Sequence changes in a designed minibinder against the ArnR1-like winged helix-turn-helix domain-containing protein

The target was the ArnR1-like winged helix-turn-helix domain-containing protein, modelled as this chain: MFKRGGVEKFLLTFIRYNARELPQHKIIDFAGSGSFYQNVEHLKRLGLIEETVCFSEEKGVRVKCVRLTDKGVQVVERLRELRELVFGRPL
The starting binder, a minibinder of two main helices, had this sequence: MSEVELIAEEFLYPQRRMYDILREIARLLAEDGFDSEDQEVIYQFVYEVAVDFAEYFIYAIEELLREEEQ

Structure prediction before any mutation:
Amino acid sequence: MFKRGGVEKFLLTFIRYNARELPQHKIIDFAGSGSFYQNVEHLKRLGLIEETVCFSEEKGVRVKCVRLTDKGVQVVERLRELRELVFGRPL
Amino acid sequence: MSEVELIAEEFLYPQRRMYDILREIARLLAEDGFDSEDQEVIYQFVYEVAVDFAEYFIYAIEELLREEEQ
């Protein structure tokens, strides 16, 4: 059985919101909580993301956030290029 | 160059570029080395990307064929 919305969908959230750092709940909303918790430690180990704390305008408080490392930005940019190649636009 | 050859080039270039981009992603993921656990995650990630874009690529082919029917 194939898993959908896995690690790729996690990273595509940063393209969706055109941001390098996002509240965790936005990633969970887009990619699903199972995908988030399954992949967050692996993406950290691969050096693509780091866990942070940032202000959420939606919630009006500081919340758990995920920020792309420099390496993570490069991977996300390759994903953006790939999607533009096929459809002429990002998500 | 014939119309058929021009159509083939339009489909072949995106496919070749897609492969190159996937290779670049795999290279970046493996850049700092990895063990067997990382290998499984990297393969799953590359597989998910490849499947996702194969679906989009098929859509592009269908649009081009639809133009030929005009």
Nothing here was measured in a laboratory: the structures were computed, and each effect was called from how a structure prediction model scored the interface.

The first variant combined Glu24Gln, in the binder's helix 1, with Val41Leu, in helix 2. What the old side chains touched cannot be said, because the starting binder had no reliably predicted placement on the target. The pair was predicted to improve binding and became the current lead. In the new model, Gln24 lay against the target's Arg78, and Leu41 packed against the target's His42, Arg45 and Leu46. The longer nonpolar side chain of Leu41 may have helped fill that site, though the two changes were not tested apart.

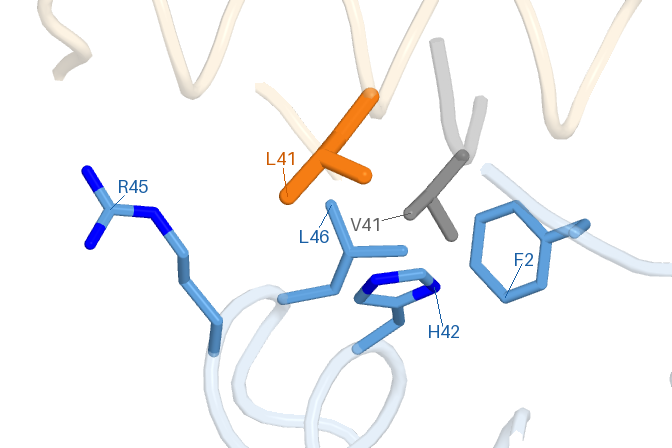
Close-up of Val41Leu, with the old side chain in gray, the new one in orange and the target's Phe2, His42, Arg45 and Leu46 in blue. Each close-up shows one of several predicted models, with close polar atoms joined by dashes; only those that persist from model to model count as bonds in the text.

The next variant joined Leu29Met in helix 1 to Val49Ala in helix 2. In the current lead, binder Leu29 packed on the target's Leu48, and binder Val49 packed on the target's Leu79. The predicted effect was negative, and the lead was kept. The variant's placement was too uncertain for new contacts to be read. Alanine is smaller than valine, so a weaker nonpolar contact near Leu79 is one possible cause, but the share of each change is unknown.

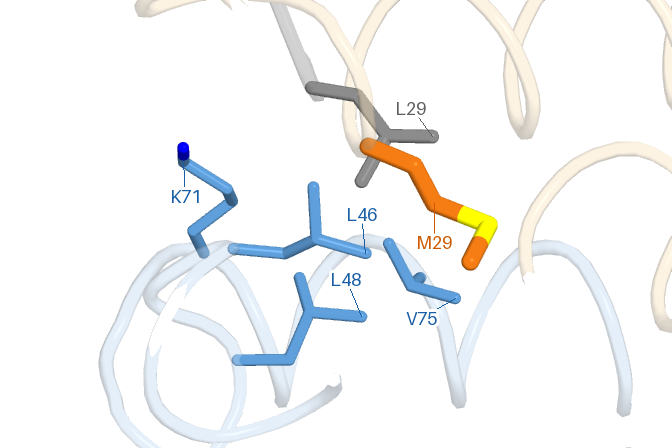
Close-up of Leu29Met, with the target's Leu46, Leu48, Lys71 and Val75.

Leu22Gln + Tyr56His followed. Binder Leu22, in helix 1, only grazed the target's Leu82, while binder Tyr56, in helix 2, packed on the target's Val86 and Phe87. This variant was predicted to bind more weakly than the current lead, which stayed in place. No dependable placement was obtained, so the new side chains cannot be assigned contacts. Putting polar glutamine in place of leucine near a nonpolar target residue may have contributed.

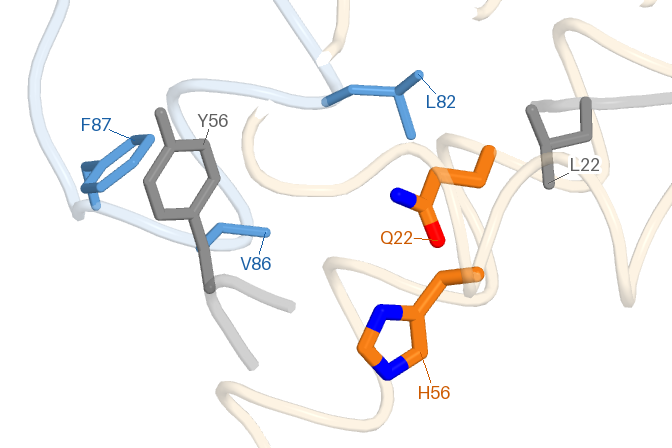
Close-up of Tyr56His and Leu22Gln, with the variant laid onto the earlier design's pose and the target's Leu82, Val86 and Phe87 shown.

Three changes came together in Leu22Tyr + Glu31Asp + Leu41Gln. The first two lie in helix 1, where binder Leu22 made slight contact with the target's Leu82 and binder Glu31 slight contact with the target's Lys71. Binder Leu41, in helix 2, packed on the target's His42, Arg45 and Leu46. The combination was predicted to impair binding, so the lead did not change. Again the model gave no placement firm enough to describe. Loss of nonpolar character at position 41 is a plausible factor, but the other two changes cannot be excluded.

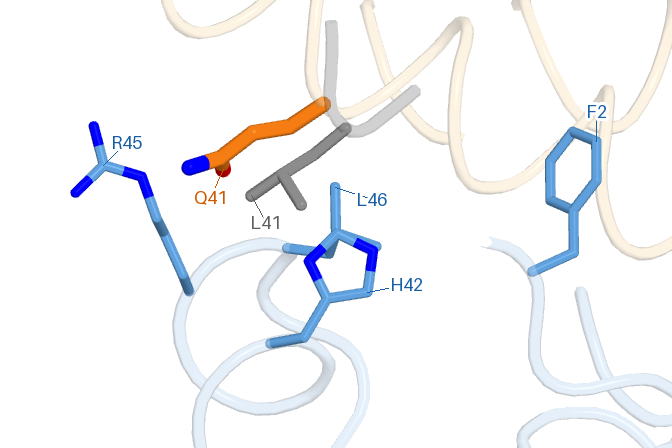
Close-up of Leu41Gln, with the target's Phe2, His42, Arg45 and Leu46.

Glu37Asp + Glu48Asp shortened two acidic side chains of helix 2. Binder Glu37 formed a salt bridge with the target's Arg45, and binder Glu48 lightly touched the target's Arg4. The predicted effect was neutral, and the current lead was retained. Asp37 kept only a light contact with Arg45, while Asp48 lightly touched the target's Lys3 and Val7. Both replacements kept their negative charge beside a basic part of the target, which may be why little changed.

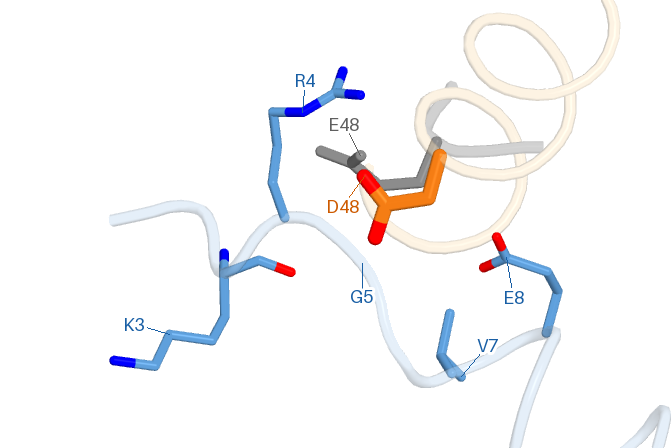
Close-up of Glu48Asp, with the target's Lys3, Arg4, Gly5, Val7 and Glu8.

Pro14Lys + Leu28Ile + Glu31Ser altered three positions in helix 1. Binder Pro14 packed on the target's Leu85, binder Leu28 on the target's Gln74 and Val75, and binder Glu31 made marginal contact with the target's Lys71. Together they were predicted to bind more tightly, and the variant became the current lead. Lys14 still packed on Leu85, Ser31 still grazed Lys71, and Ile28 added Arg78 to its earlier partners. Elsewhere, binder Glu10 gained contact with the target's Leu91, while binder Arg17 lost a salt bridge with the target's Glu81. The added contact at Arg78 may have helped, but no single change can be credited.

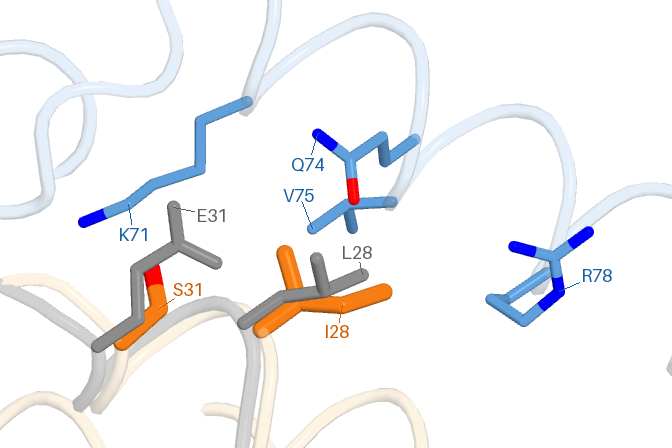
Close-up of Leu28Ile and Glu31Ser, with the target's Lys71, Gln74, Val75 and Arg78.

Glu3Lys + Phe57Leu touched both helices. Binder Glu3, in helix 1, had no steady contact with the target, and binder Phe57, in helix 2, made only slight contact with the target's Val86. The predicted effect was strongly positive, and this variant replaced the current lead. Yet Lys3 also lacked a steady contact, Leu57 touched Val86 as lightly as before, and binder Tyr56 lost its packing on Val86. The listed contacts therefore do not explain the gain.

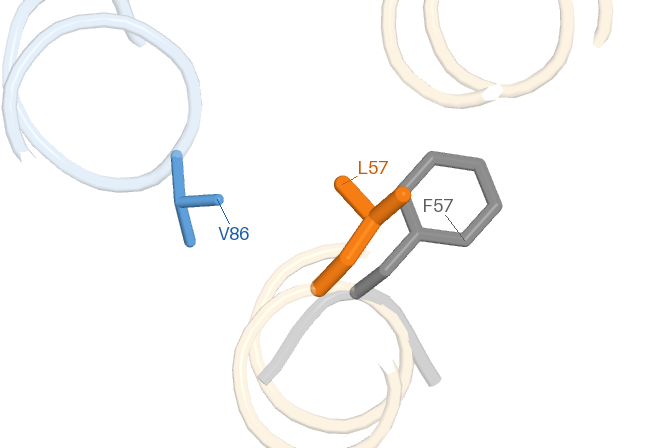
Close-up of Phe57Leu, with the target's Val86.

Leu29Val + Asp38Glu came next. Binder Leu29, in helix 1, packed on the target's Leu48, and binder Asp38, in helix 2, formed a salt bridge with the target's Arg45. Predicted binding was essentially unchanged, and the lead stood. Val29 packed on the target's Leu46 and Leu48, and its backbone hydrogen-bonded to the target's Lys71. Glu38 packed on Arg45 without the salt bridge, binder Glu37 and Leu57 gained packing on Arg45 and Val86, and binder Ile28 lost contact with Lys71. Both replacements kept the character of the original side chain, nonpolar or acidic, which fits the small effect.

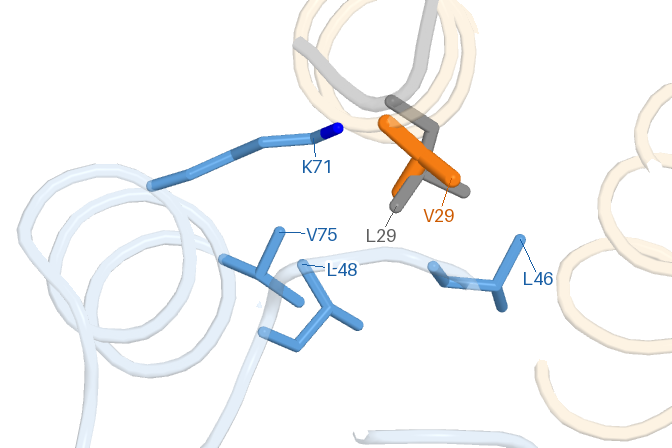
Close-up of Leu29Val, with the target's Leu46, Leu48, Lys71 and Val75.

Ile7Ser + Glu48Gln changed one residue in each helix. Binder Ile7 packed on the target's Leu91, and binder Glu48 now packed on the target's Val7. The pair was predicted to bind much more weakly, so the current lead was kept. Ser7 had no steady contact, Gln48 packed on the target's Phe2 instead, and binder Tyr56 gained packing on Val86. Replacing a nonpolar residue with small, polar serine may have hurt, but loss of the negative charge at position 48 could also have mattered.

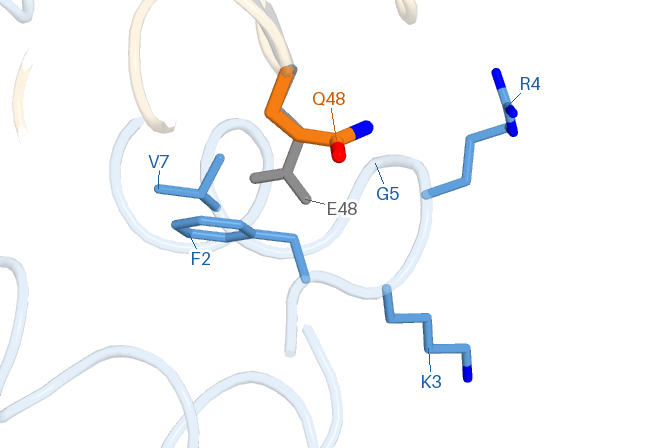
Close-up of Glu48Gln, with the target's Phe2, Lys3, Arg4, Gly5 and Val7.

Asp38Val + Leu41Phe + Phe53Asp were all in helix 2. Binder Asp38 held a salt bridge with the target's Arg45; binder Leu41 packed on the target's Phe2, His42, Arg45 and Leu46; and binder Phe53 packed on the target's Glu8, Leu82 and Arg83. The predicted effect was strongly negative, leaving the lead as it was. Val38 only grazed Leu46, while Phe41 packed on the target's Val7, His42, Leu43 and Leu46. Asp53 formed a salt bridge with Arg83 and packed on Val86. Binder Glu48 gained packing on Gly5 and hydrogen bonds to the backbone of Gly6 and Val7, but binder Lys14 lost its hydrogen bond to the backbone of Leu85, and binder Ile28 lost contact with Lys71 and Arg78. Trading a large aromatic side chain for a charged one at position 53 may have cost nonpolar packing, although the changes were not separated.

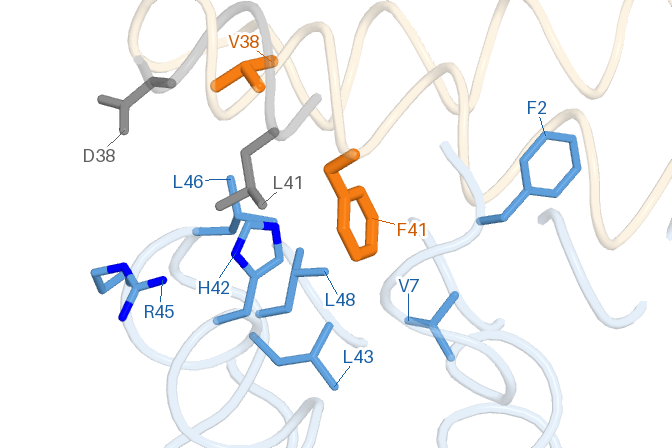
Close-up of Leu41Phe and Asp38Val, with the target's Phe2, Val7, His42, Leu43, Arg45, Leu46 and Leu48.

Lys14Met + Leu29Asp both fell in helix 1. Binder Lys14 packed on the target's Leu85 and hydrogen-bonded to its backbone, and binder Leu29 packed on the target's Leu48. Binding was predicted to be greatly impaired, and the current lead remained. The model offered no trustworthy placement for either new residue. Methionine cannot supply the side-chain hydrogen bond that lysine made, and aspartate brings a charge to a nonpolar contact; either could have contributed.

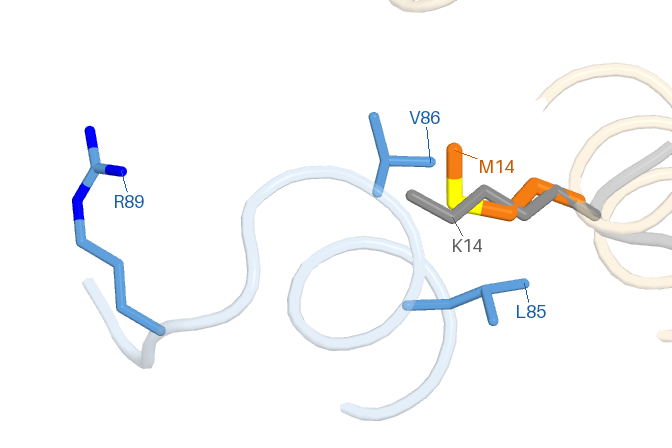
Close-up of Lys14Met, with the target's Leu85, Val86 and Arg89.

Ile7Val + Asp52Leu paired a change in helix 1 with one in helix 2. Binder Ile7 packed on the target's Leu91. Binder Asp52 packed on the target's Glu8, a residue of like charge, and also hydrogen-bonded to the backbone of the target's Gly5. There was no clear predicted effect, and the lead was not replaced. Val7 had no steady contact, Leu52 still packed on Glu8, and binder Phe53 lost its packing there. Removing the like charge near Glu8 may have offset the lost hydrogen bond.

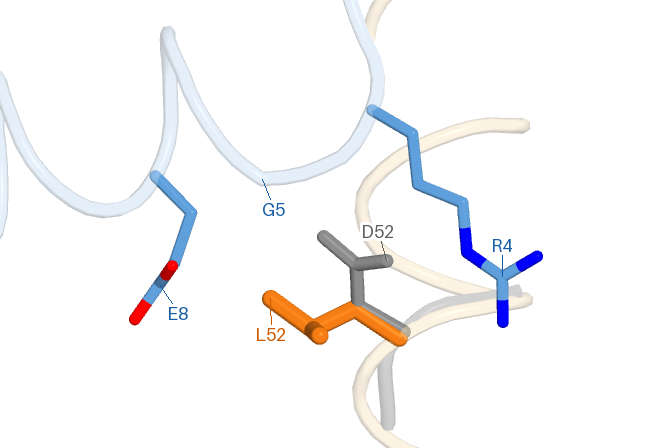
Close-up of Asp52Leu, with the target's Arg4, Gly5 and Glu8.

Asp38Leu + Leu41Gln returned to helix 2. Binder Asp38 formed a salt bridge with the target's Arg45, and binder Leu41 packed on the target's Phe2, His42, Arg45 and Leu46. The variant was predicted to bind about as tightly as the current lead, which was retained. Leu38 lightly touched Arg45 and Leu46, Gln41 still packed on His42 and Arg45, and binder Glu37 lost its salt bridge with Arg45. The contacts alone do not show why these losses had so little predicted effect.

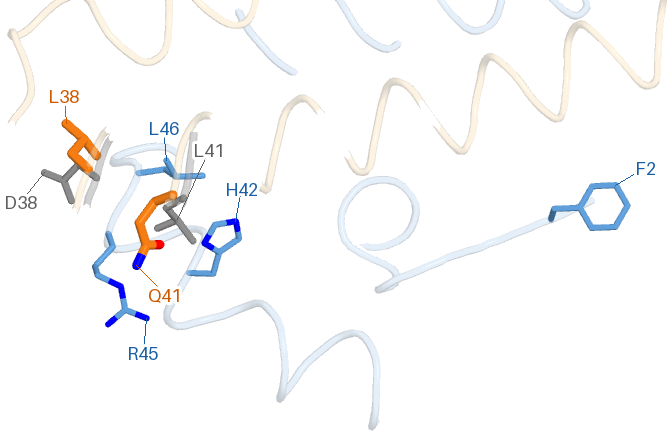
Close-up of Leu41Gln and Asp38Leu, with the target's Phe2, His42, Arg45 and Leu46.

Tyr13Phe + Lys14Leu + Leu41Ala spanned both helices. Binder Tyr13 grazed the target's Leu85, binder Lys14 packed on that residue and hydrogen-bonded to its backbone, and binder Leu41 packed on the target's Phe2, His42, Arg45 and Leu46. The combination was predicted to impair binding severely, and the lead was unchanged. Phe13 had no steady contact, Leu14 kept only the packing on Leu85, and Ala41 lightly touched His42, Arg45 and Leu46. Binder Tyr56 gained packing on Val86. The small size of alanine probably explains the thinner contact at position 41, but not necessarily the whole effect.

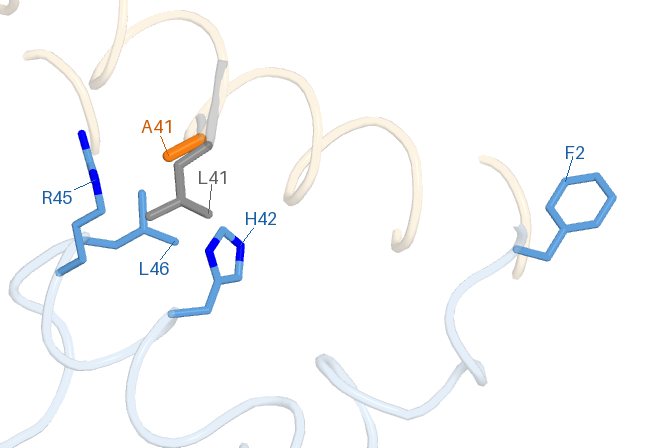
Close-up of Leu41Ala, with the target's Phe2, His42, Arg45 and Leu46.

Lys14His + Glu48His placed a histidine in each helix. Binder Lys14 packed on the target's Leu85 and hydrogen-bonded to its backbone, and binder Glu48 packed on the target's Val7. A large negative effect was predicted, and the current lead stayed. His14 packed on Leu85 and Leu91 without the hydrogen bond. His48 packed on the target's Phe2, Lys3 and Arg4 and hydrogen-bonded to the backbone of Phe2. Losing an acidic side chain near Lys3 and Arg4 may have been unfavorable, though the change at position 14 is an equally open explanation.

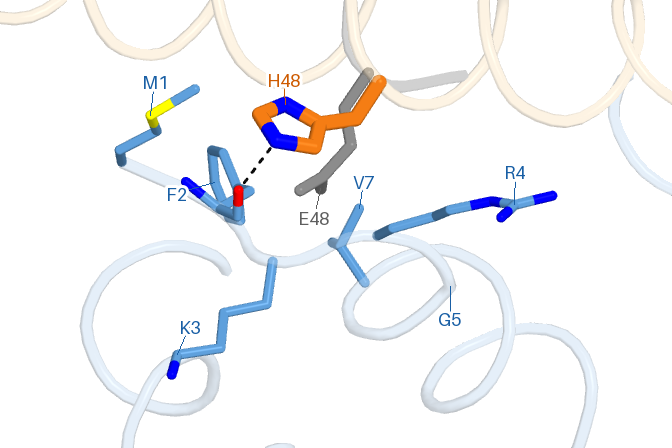
Close-up of Glu48His, with the target's Met1, Phe2, Lys3, Arg4, Gly5 and Val7.

Glu10Leu + Tyr56Glu also spanned the two helices. Binder Glu10 packed on the target's Leu91, and binder Tyr56 packed on the target's Glu8 and Phe87 and hydrogen-bonded to Glu8. The pair was predicted to improve binding and became the current lead. Leu10 had no steady contact, and Glu56 packed only on Phe87. Since contacts were lost rather than gained, they do not account for the improvement.

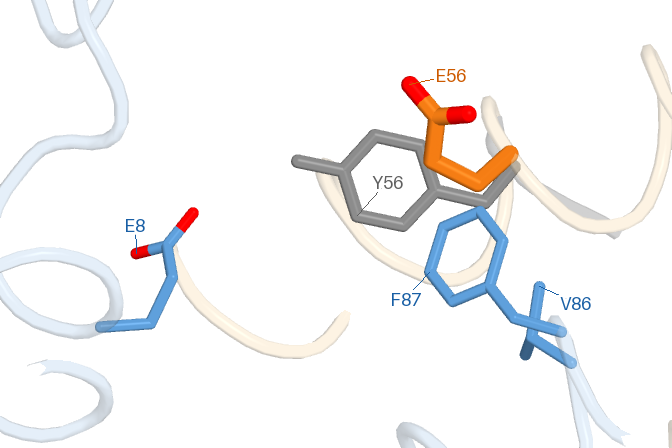
Close-up of Tyr56Glu, with the target's Glu8, Val86 and Phe87.

Glu9Ala + Ala60Val changed a helix 1 residue with no steady target contact and a helix 2 residue, binder Ala60, that lightly touched the target's Val86. Predicted binding was much the same, so the lead was kept. Ala9 remained without a steady contact, Val60 packed on the target's Phe87, and binder Lys14 gained a hydrogen bond to the backbone of Val86. The larger valine probably reached more of the target, but this brought no clear predicted benefit.

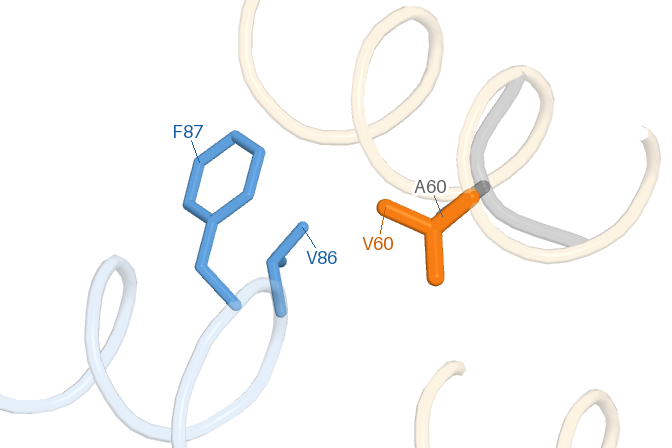
Close-up of Ala60Val, with the target's Val86 and Phe87.

Arg17Ala + Leu29Ala + Tyr59Arg put two changes in helix 1 and one in helix 2. Binder Arg17 packed on the target's Leu85, binder Leu29 packed on the target's Leu48, and binder Tyr59 had no steady contact. This variant was predicted to bind far more weakly, and the current lead was retained. Ala17 still packed on Leu85, and Arg59 still lacked a steady contact. Ala29 lost Leu48, although its backbone hydrogen-bonded to the target's Lys71, and binder Asp35 gained a salt bridge with Arg45. Alanine's small size may have cost the contact with Leu48, but the other changes leave the cause open.

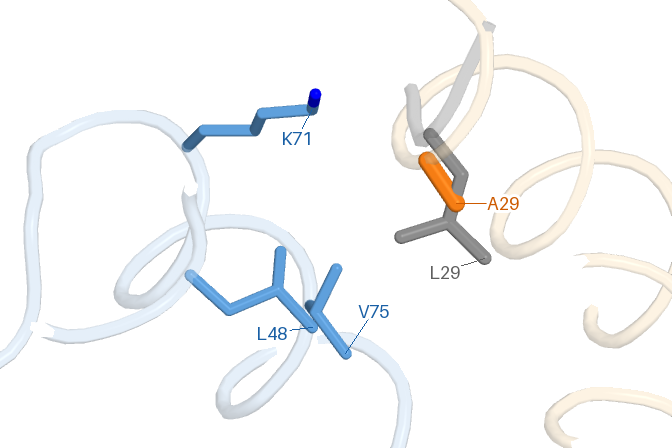
Close-up of Leu29Ala, with the target's Leu48, Lys71 and Val75.

The best design overall was therefore the Glu10Leu + Tyr56Glu variant, which also carried Glu3Lys, Pro14Lys, Glu24Gln, Leu28Ile, Glu31Ser, Val41Leu and Phe57Leu. It was predicted to bind far more tightly than the starting binder, with a confidently modelled interface. Its sequence was: MSKVELIAELFLYKQRRMYDILRQIARILASDGFDSEDQELIYQFVYEVAVDFAEELIYAIEELLREEEQ

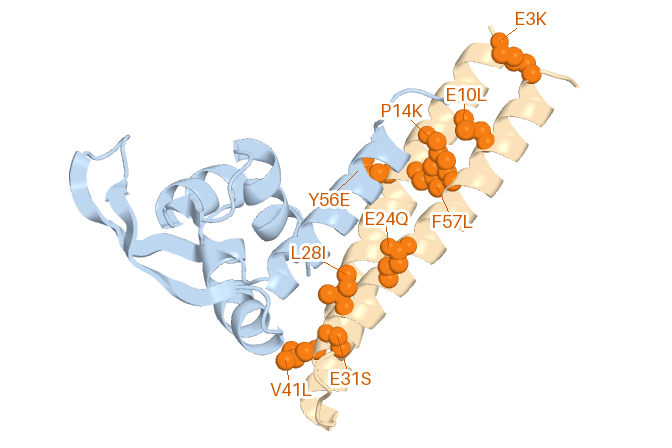
The whole final complex, with the target in pale blue, the binder in pale orange and the side chains that differ from the start as orange spheres.

For this target, the predictions favored a binder with a nonpolar core and suitably placed charges around it. In the best model, binder Phe45 packed on the target's Val7, Leu11, Leu43, Leu46, Leu48 and Val75, while binder Met18, Ile21, Phe53 and Leu57 covered the target's Leu82 and Val86 region. Phe53 is best kept nonpolar, with the caution that Phe53Asp was tried only among other changes.

At position 29, a nonpolar side chain that reaches the target's Leu48 seems preferable: valine was tolerated, whereas variants with methionine, alanine or aspartate did worse, always in company. At position 41, leucine is the safest choice for the surface formed by His42, Arg45 and Leu46. Variants with phenylalanine or alanine fared badly, while glutamine appeared in one weaker variant and one neutral one, so the preference is not absolute.

Lysine suited position 14, where it packed on Leu85 and hydrogen-bonded to its backbone. Variants with methionine, leucine or histidine there were all predicted to be much weaker, though each carried another change. Acidic residues at positions 37 and 38 can pair with the target's Arg45, and Asp32 with its Lys71, but the neutral result of Asp38Leu + Leu41Gln suggests that no single salt bridge at Arg45 is indispensable. At position 48, an acidic residue remains the cautious choice: aspartate was tolerated, while glutamine and histidine appeared only in much weaker variants.

At position 56, glutamate was part of an improvement and histidine part of a loss, for reasons the contacts leave unclear. What the predictions most advise avoiding is a small or charged side chain where the binder meets nonpolar target residues, and the loss of Lys14. Because most changes were tested together, these remain preferences to test one at a time, not rules.